# Mutating a minibinder against a carboxymuconolactone decarboxylase-like protein

How does a small helical protein grip a surface that mixes greasy side chains with charged ones? The target, a carboxymuconolactone decarboxylase-like domain-containing protein from Actinomycetota, presents Y45, F79, M83 and W162 alongside D36, D52, R86 and E90. Covering such a site means stripping water from both kinds.

Target: MVLGAGGGLALDPGPIPAYRHGMTPTTATSHAPRLDLGEELPAAYAAIVRLDQAASGQIDAALKALVELRVSQINGCAFCLDMHARALRELGESQQRLDMLAAWREVSLFDERERAALEFAESVTRLEPGGVPDDVWDAAAAAFPGQQMAGLLAAVIVINAWNRVAVPSRMAVPEIA

Starting binder, 63 residues: MMSPSELMTELFRELKKQFPNVSDYMVYAIVMKLFNKYGPDLSPPEILKIGEKVIKKFLKEYQ

Predicted structure:
Amino acid sequence: MVLGAGGGLALDPGPIPAYRHGMTPTTATSHAPRLDLGEELPAAYAAIVRLDQAASGQIDAALKALVELRVSQINGCAFCLDMHARALRELGESQQRLDMLAAWREVSLFDERERAALEFAESVTRLEPGGVPDDVWDAAAAAFPGQQMAGLLAAVIVINAWNRVAVPSRMAVPEIA
Amino acid sequence: MMSPSELMTELFRELKKQFPNVSDYMVYAIVMKLFNKYGPDLSPPEILKIGEKVIKKFLKEYQ
Repeated sequence: MVLGAGGGLALDPGPIPAYRHGMTPTTATSHAPRLDLGEELPAAYAAIVRLDQAASGQIDAALKALVELRVSQINGCAFCLDMHARALRELGESQQRLDMLAAWREVSLFDERERAALEFAESVTRLEPGGVPDDVWDAAAAAFPGQQMAGLLAAVIVINAWNRVAVPSRMAVPEIA
Repeated sequence: MMSPSELMTELFRELKKQFPNVSDYMVYAIVMKLFNKYGPDLSPPEILKIGEKVIKKFLKEYQ
């Protein structure tokens, strides 16, 4: 897996020994990676990277990772699920909160600020007819004053963009037994 | 002895330390690709050096 041959994020390892079999798919090739956006259109990929960086620093890292994980659950993005669940575990997040995130409304493990962010993130991700309801917006804006609201919106936009890069491209995740 | 999952986390952490302003997604994607391609054949320090070169090239060309 090379990030690019001839453009963008190319991997250049130099001389290496012949490959020996290691981590391979079990029996099926139906999930082989497809287009690599970083290789095929590196300027567009770089623009997403810059947007991601510009969106950073407005909300705390743990909340952002929680939102990113929830959006990735909704969009079914395995690559982003692996990344954000790992990041939350590294931050000391409880296993129960990770396990229950998909059902956050059913439990009292998430405080009012987190619940406002999660409701907002789901609404922006799904964009049902009518858009983002006023009560959803108002709760988020109250919990995330000033530039924090813009930071929350931008974080949701960015994770949705990454999900849409990874899912159609079948971005690989190592299956570690 | 570190598990494969622990090794990927360590590689990610080391690259983010060097490139704190580069998107987490991009760094993680690089780590995953390099680990999948070179994990059986290269040591973690060798993989880290390749990751550094990839990120430096990206920053030079698309910053």

No binder here has been made or tested; all structures and binding effects are predictions. Each candidate mutates the incumbent, the best binder so far, and is compared with it.

## Y62K

Binder Y62, in helix 3, rests on target P42, A43 and A46. Should we worry that Y62K might wreck binding?

Result: Yes, predicted binding is far worse. The binder can no longer be placed reliably. Lysine is probably a poor cover for this nonpolar patch.

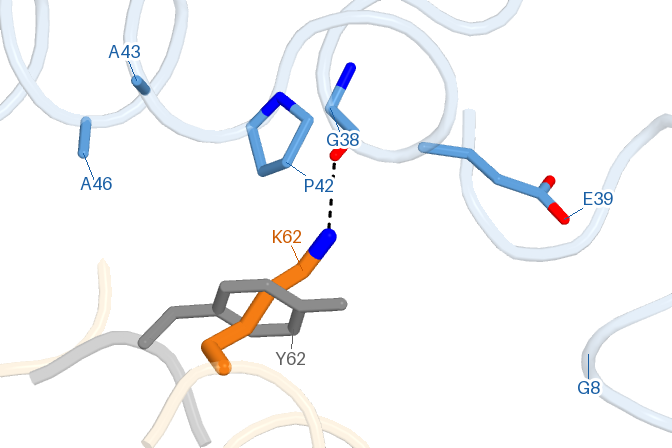
Y62K near target P42, A43 and A46, with the old side chain gray, the new one orange and target residues blue. Here and below, any dashes link polar atoms that lie close in one sampled model; the text follows the consensus of the predictions, so the two can differ.

## S23M

The binder's loop residue S23 touches target V49 and hydrogen-bonds to D52. How does S23M stack up against the incumbent?

Result: Far behind in predicted binding. No dependable docked arrangement emerges, perhaps because methionine is too long for this spot.

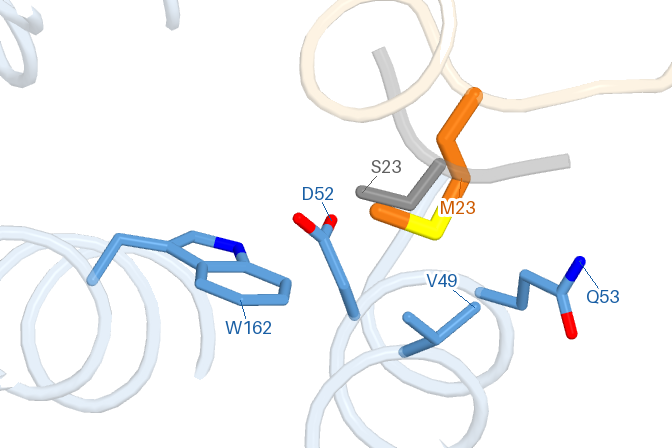
S23M near target V49, D52 and Q53.

## Y25K

Binder Y25, in helix 2, nestles among target Y45, F79, C80, M83, W162 and A166. Does Y25K reduce binding?

Result: Yes, predicted binding falls. Lysine forms salt bridges with target D52 and E68, but approaches like-charged K64 and retains only M83 and W162 as packing partners. The ion pairs apparently cannot replace a buried ring.

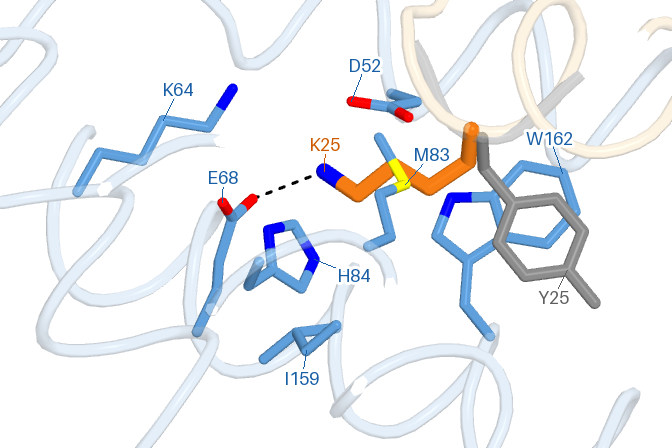
Y25K near target D52, K64, E68 and W162.

## Y25E

If we introduce Y25E, putting an acid in that same largely nonpolar pocket, should the binder improve?

Result: No, expect a decline. Glutamate hydrogen-bonds to target H84 and W162 but lies near acidic D52 and E68. With either charge, the likely cost is lost aromatic packing.

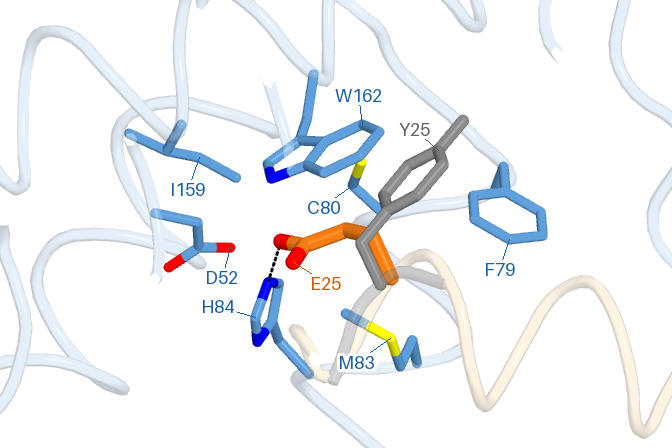
Y25E near target D52, H84 and W162.

## M8N, Y28L and N36P

Binder M8 touches target P174, and binder N36 grazes A172 and P174. Binder Y28 lies against F79, M83 and R86, hydrogen-bonding to D82 and R86. Could M8N, Y28L and N36P together spoil binding?

Result: Yes, the predicted loss is large. The binder shifts, N8 and P36 make no lasting contact, and L28 keeps only F79 and M83. Binder S5, T9 and position 28 lose their hydrogen bonds to R86. Proline may also disrupt helix 2, but no single mutation can be blamed.

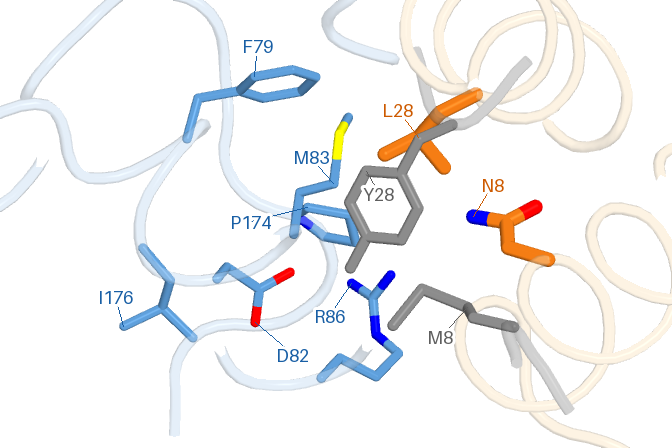
Y28L and M8N near target F79, D82, R86 and P174.

## V22R

Binder V22, in a loop, only brushes target Q53. How does V22R compare with the incumbent?

Result: Roughly level in predicted binding, so it is not kept. Arginine also just brushes Q53, suggesting a peripheral position.

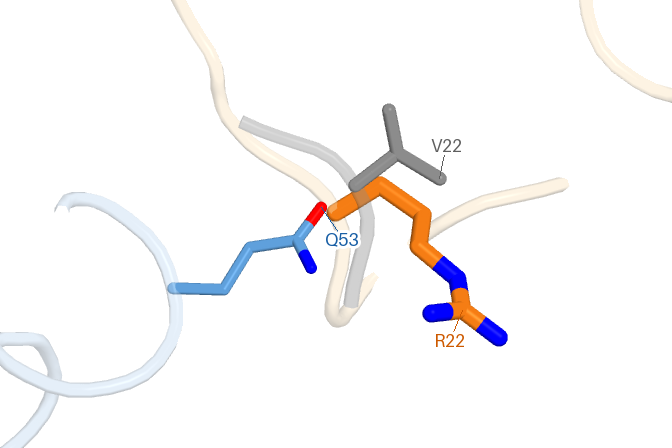
V22R near target Q53.

## K33W

Binder K33, in helix 2, forms a salt bridge with target D36. Does K33W weaken binding?

Result: Yes, sharply, in the prediction. Tryptophan finds no stable partner, and binder M26 loses target L9. The ring's bulk may compound the loss of the salt bridge.

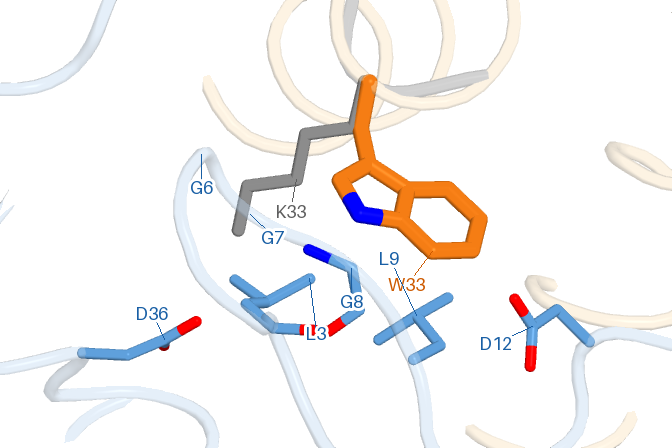
K33W near target L9 and D36.

## A29H

Binder A29, in helix 2, touches target F79. Should we expect A29H to help?

Result: Yes, improvement is expected, and this candidate becomes the incumbent. Histidine reaches target L9, Y45 and M171 and hydrogen-bonds to D36 and Y45. Binder K33 also gains L9 and a salt bridge with E39. The ring probably fills space that alanine leaves empty while satisfying nearby polar groups.

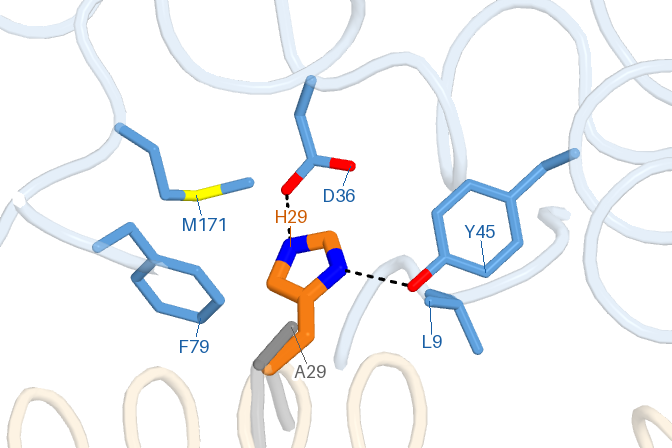
A29H near target L9, D36, Y45 and M171.

## M8I, I30V and V54I

Binder M8 touches target P174, I30 touches target L9, and V54 skims L9 and L11. Might M8I, I30V and V54I damage binding?

Result: No, they are predicted to enhance it, and all three join A29H in the incumbent. I8 leans on target R86, V30 keeps L9, and I54 settles against L9 and L11. A snugger nonpolar fit is plausible, though the credit cannot be divided.

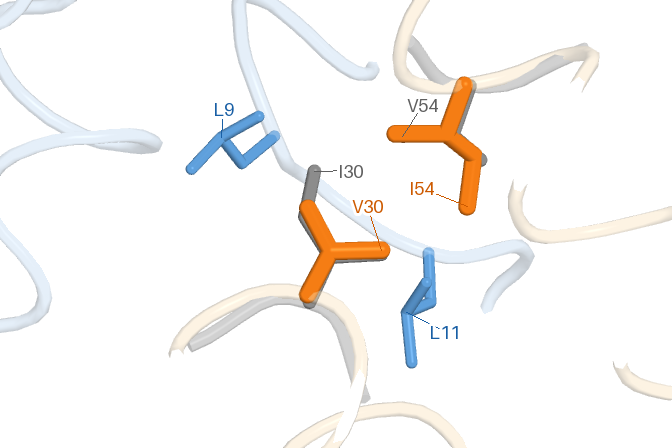
V54I and I30V near target L9 and L11.

## S23P

Binder S23 touches target V49 and now hydrogen-bonds to both D52 and Q53. Where does S23P stand against the incumbent?

Result: About even in predicted binding, and serine stays. Proline sits against V49, D52 and Q53 without those bonds. Given the methionine result, compactness seems to matter more than the hydroxyl.

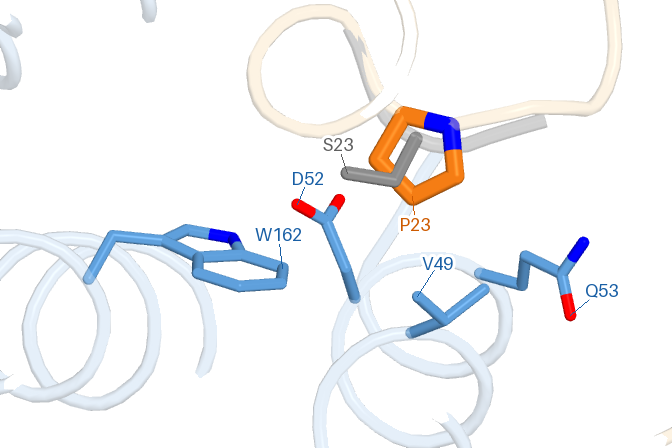
S23P near target V49, D52 and Q53.

## F58L

Binder F58, in helix 3, covers target G8, L9, Y45 and A46. Does F58L reduce binding?

Result: Yes, modelled binding drops. Leucine merely grazes target L3, the binder shifts, and its Y62 loses G8 and P42. Leucine likely cannot span the patch as the phenyl ring does.

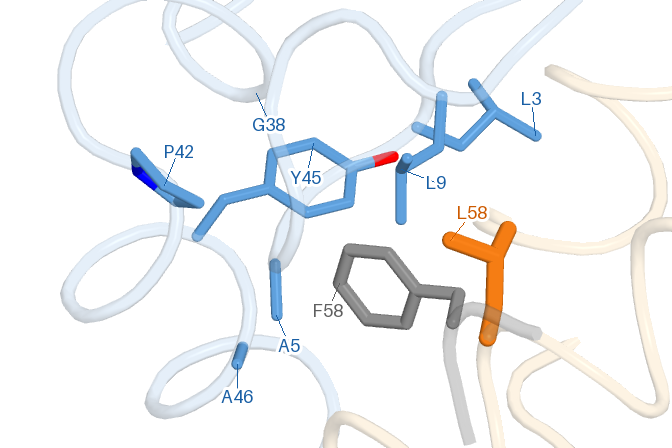
F58L near target L3, L9, Y45 and A46.

## I8Q, D24E and F58L

Binder I8 leans on target R86, D24 skims D52 and M83, and F58 covers the patch around L9 and A46. Would I8Q, D24E and F58L together improve the binder?

Result: No, expect a steep decline. Q8 hydrogen-bonds to R86, but E24 hardly meets M83 and L58 has no lasting contact. The binder shifts, and its H29 loses the bond to target D36. F58L, harmful alone, probably contributes; the other two are not separated.

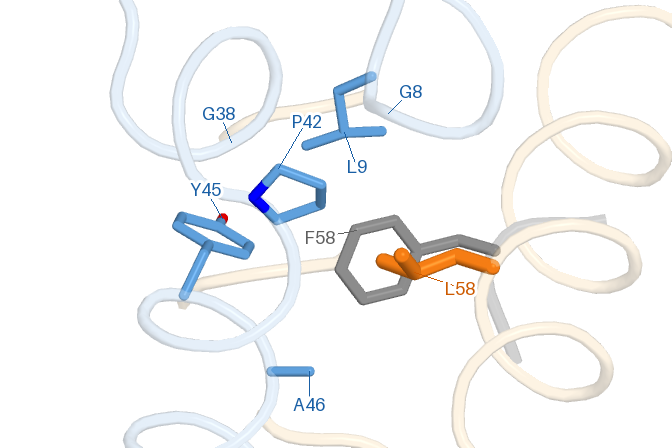
F58L near target G8, L9, Y45 and A46.

## T9D

Binder T9, in helix 1, hydrogen-bonds to target R86 and touches E90. Is T9D a threat to binding?

Result: No, predicted binding is little changed, and threonine stays. Aspartate forms a salt bridge with R86 but sits near E90, so attraction and repulsion may cancel.

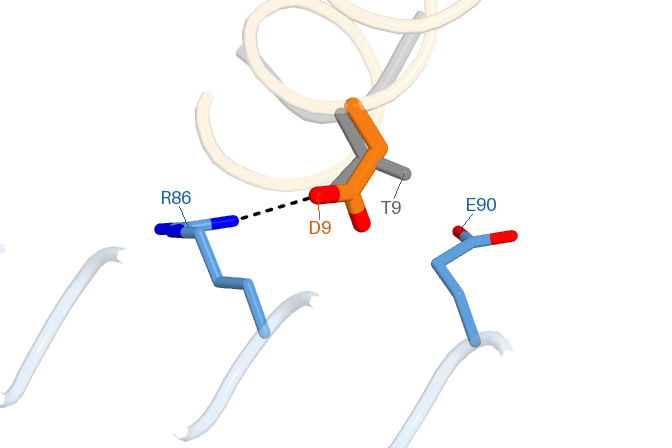
T9D near target R86 and E90.

## S5Y, Y25W and K33I

Binder S5 hydrogen-bonds to target R86, Y25 fills its pocket, and K33 touches L9 and L11 while pairing with D36 and E39. How do S5Y, Y25W and K33I together stack up?

Result: Roughly level in predicted binding, so none is kept. The binder shifts. Y5 retains the backbone bond to R86 and touches I176, W25 keeps the pocket contacts, and I33 only brushes L11. Gains may mask losses, but the salt bridges seem dispensable in this combination.

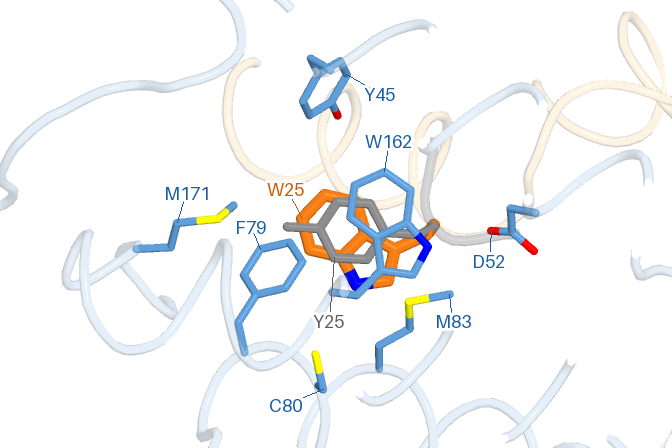
Y25W near target Y45, F79, M83 and W162.

## V22N, M26W and F58W

Binder V22 brushes target Q53, M26 touches Y45 and V49, and F58 covers G8, L9, Y45 and A46. Do V22N, M26W and F58W reduce binding?

Result: Yes, a reduction is predicted. N22 stays marginal, W26 keeps methionine's partners, and W58 touches only A46 and V49. Target L9 loses binder positions 29, 33 and 58. The larger rings may disturb the fit, though neither is tried alone.

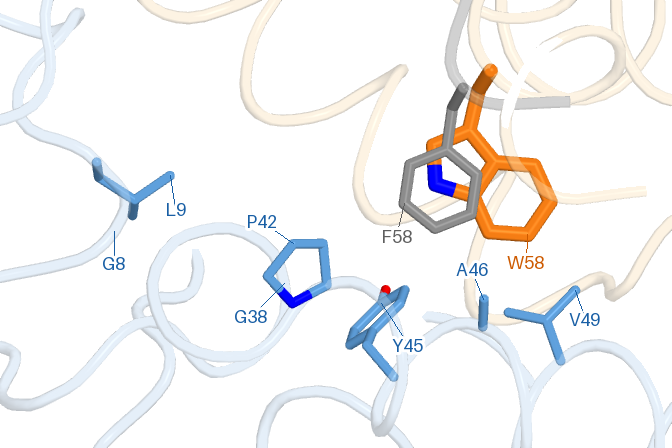
F58W near target L9, A46 and V49.

## Y25F

Binder Y25 sits among target Y45, F79, C80, M83, W162 and M171. If we introduce Y25F, should the binder improve?

Result: No, expect no meaningful change, and tyrosine stays. Phenylalanine keeps those partners and adds A166, suggesting that the ring matters more than its hydroxyl.

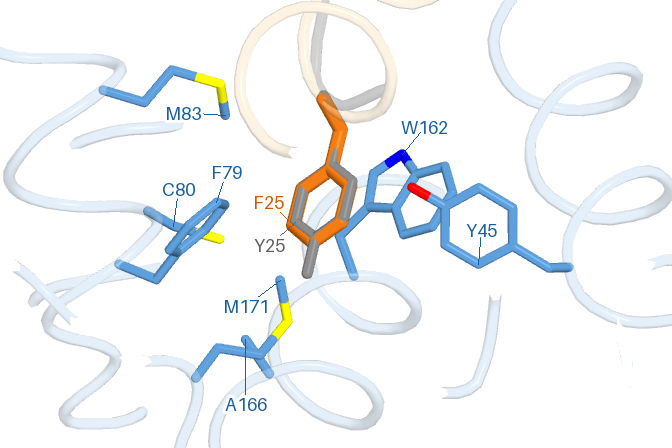
Y25F near target Y45, F79, W162 and A166.

## What this target wants from a binder

The best design carries M8I, A29H, I30V and V54I. It is predicted to bind far better than the start, with a confidently modelled interface.

Final binder: MMSPSELITELFRELKKQFPNVSDYMVYHVVMKLFNKYGPDLSPPEILKIGEKIIKKFLKEYQ

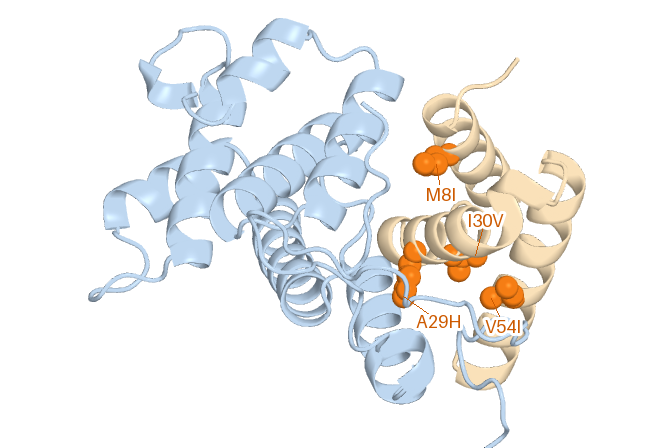
The final complex, with the target pale blue, the binder pale orange and side chains that differ from the start as orange spheres.

The predictions favor aromatic rings on the target's nonpolar patches: tyrosine or phenylalanine at binder position 25 beside target F79 and W162, phenylalanine at 58 over L9 and A46, and tyrosine at 62 over P42 and A43. At 29 they favor histidine, which combines packing with hydrogen bonds to target D36 and Y45.

Binder I8, V30 and I54 are favored as a set, and position 23 seems to need a compact residue. Binder S5, T9 and Y28 hydrogen-bond to target R86, while R13 pairs with E90; these contacts persist in the best design, though their separate worth is uncertain.

The predictions argue against either charge at 25, lysine at 62, methionine at 23, tryptophan at 33 and leucine at 58. A new salt bridge is not enough by itself, especially if it costs a well-packed ring or brings like charges together.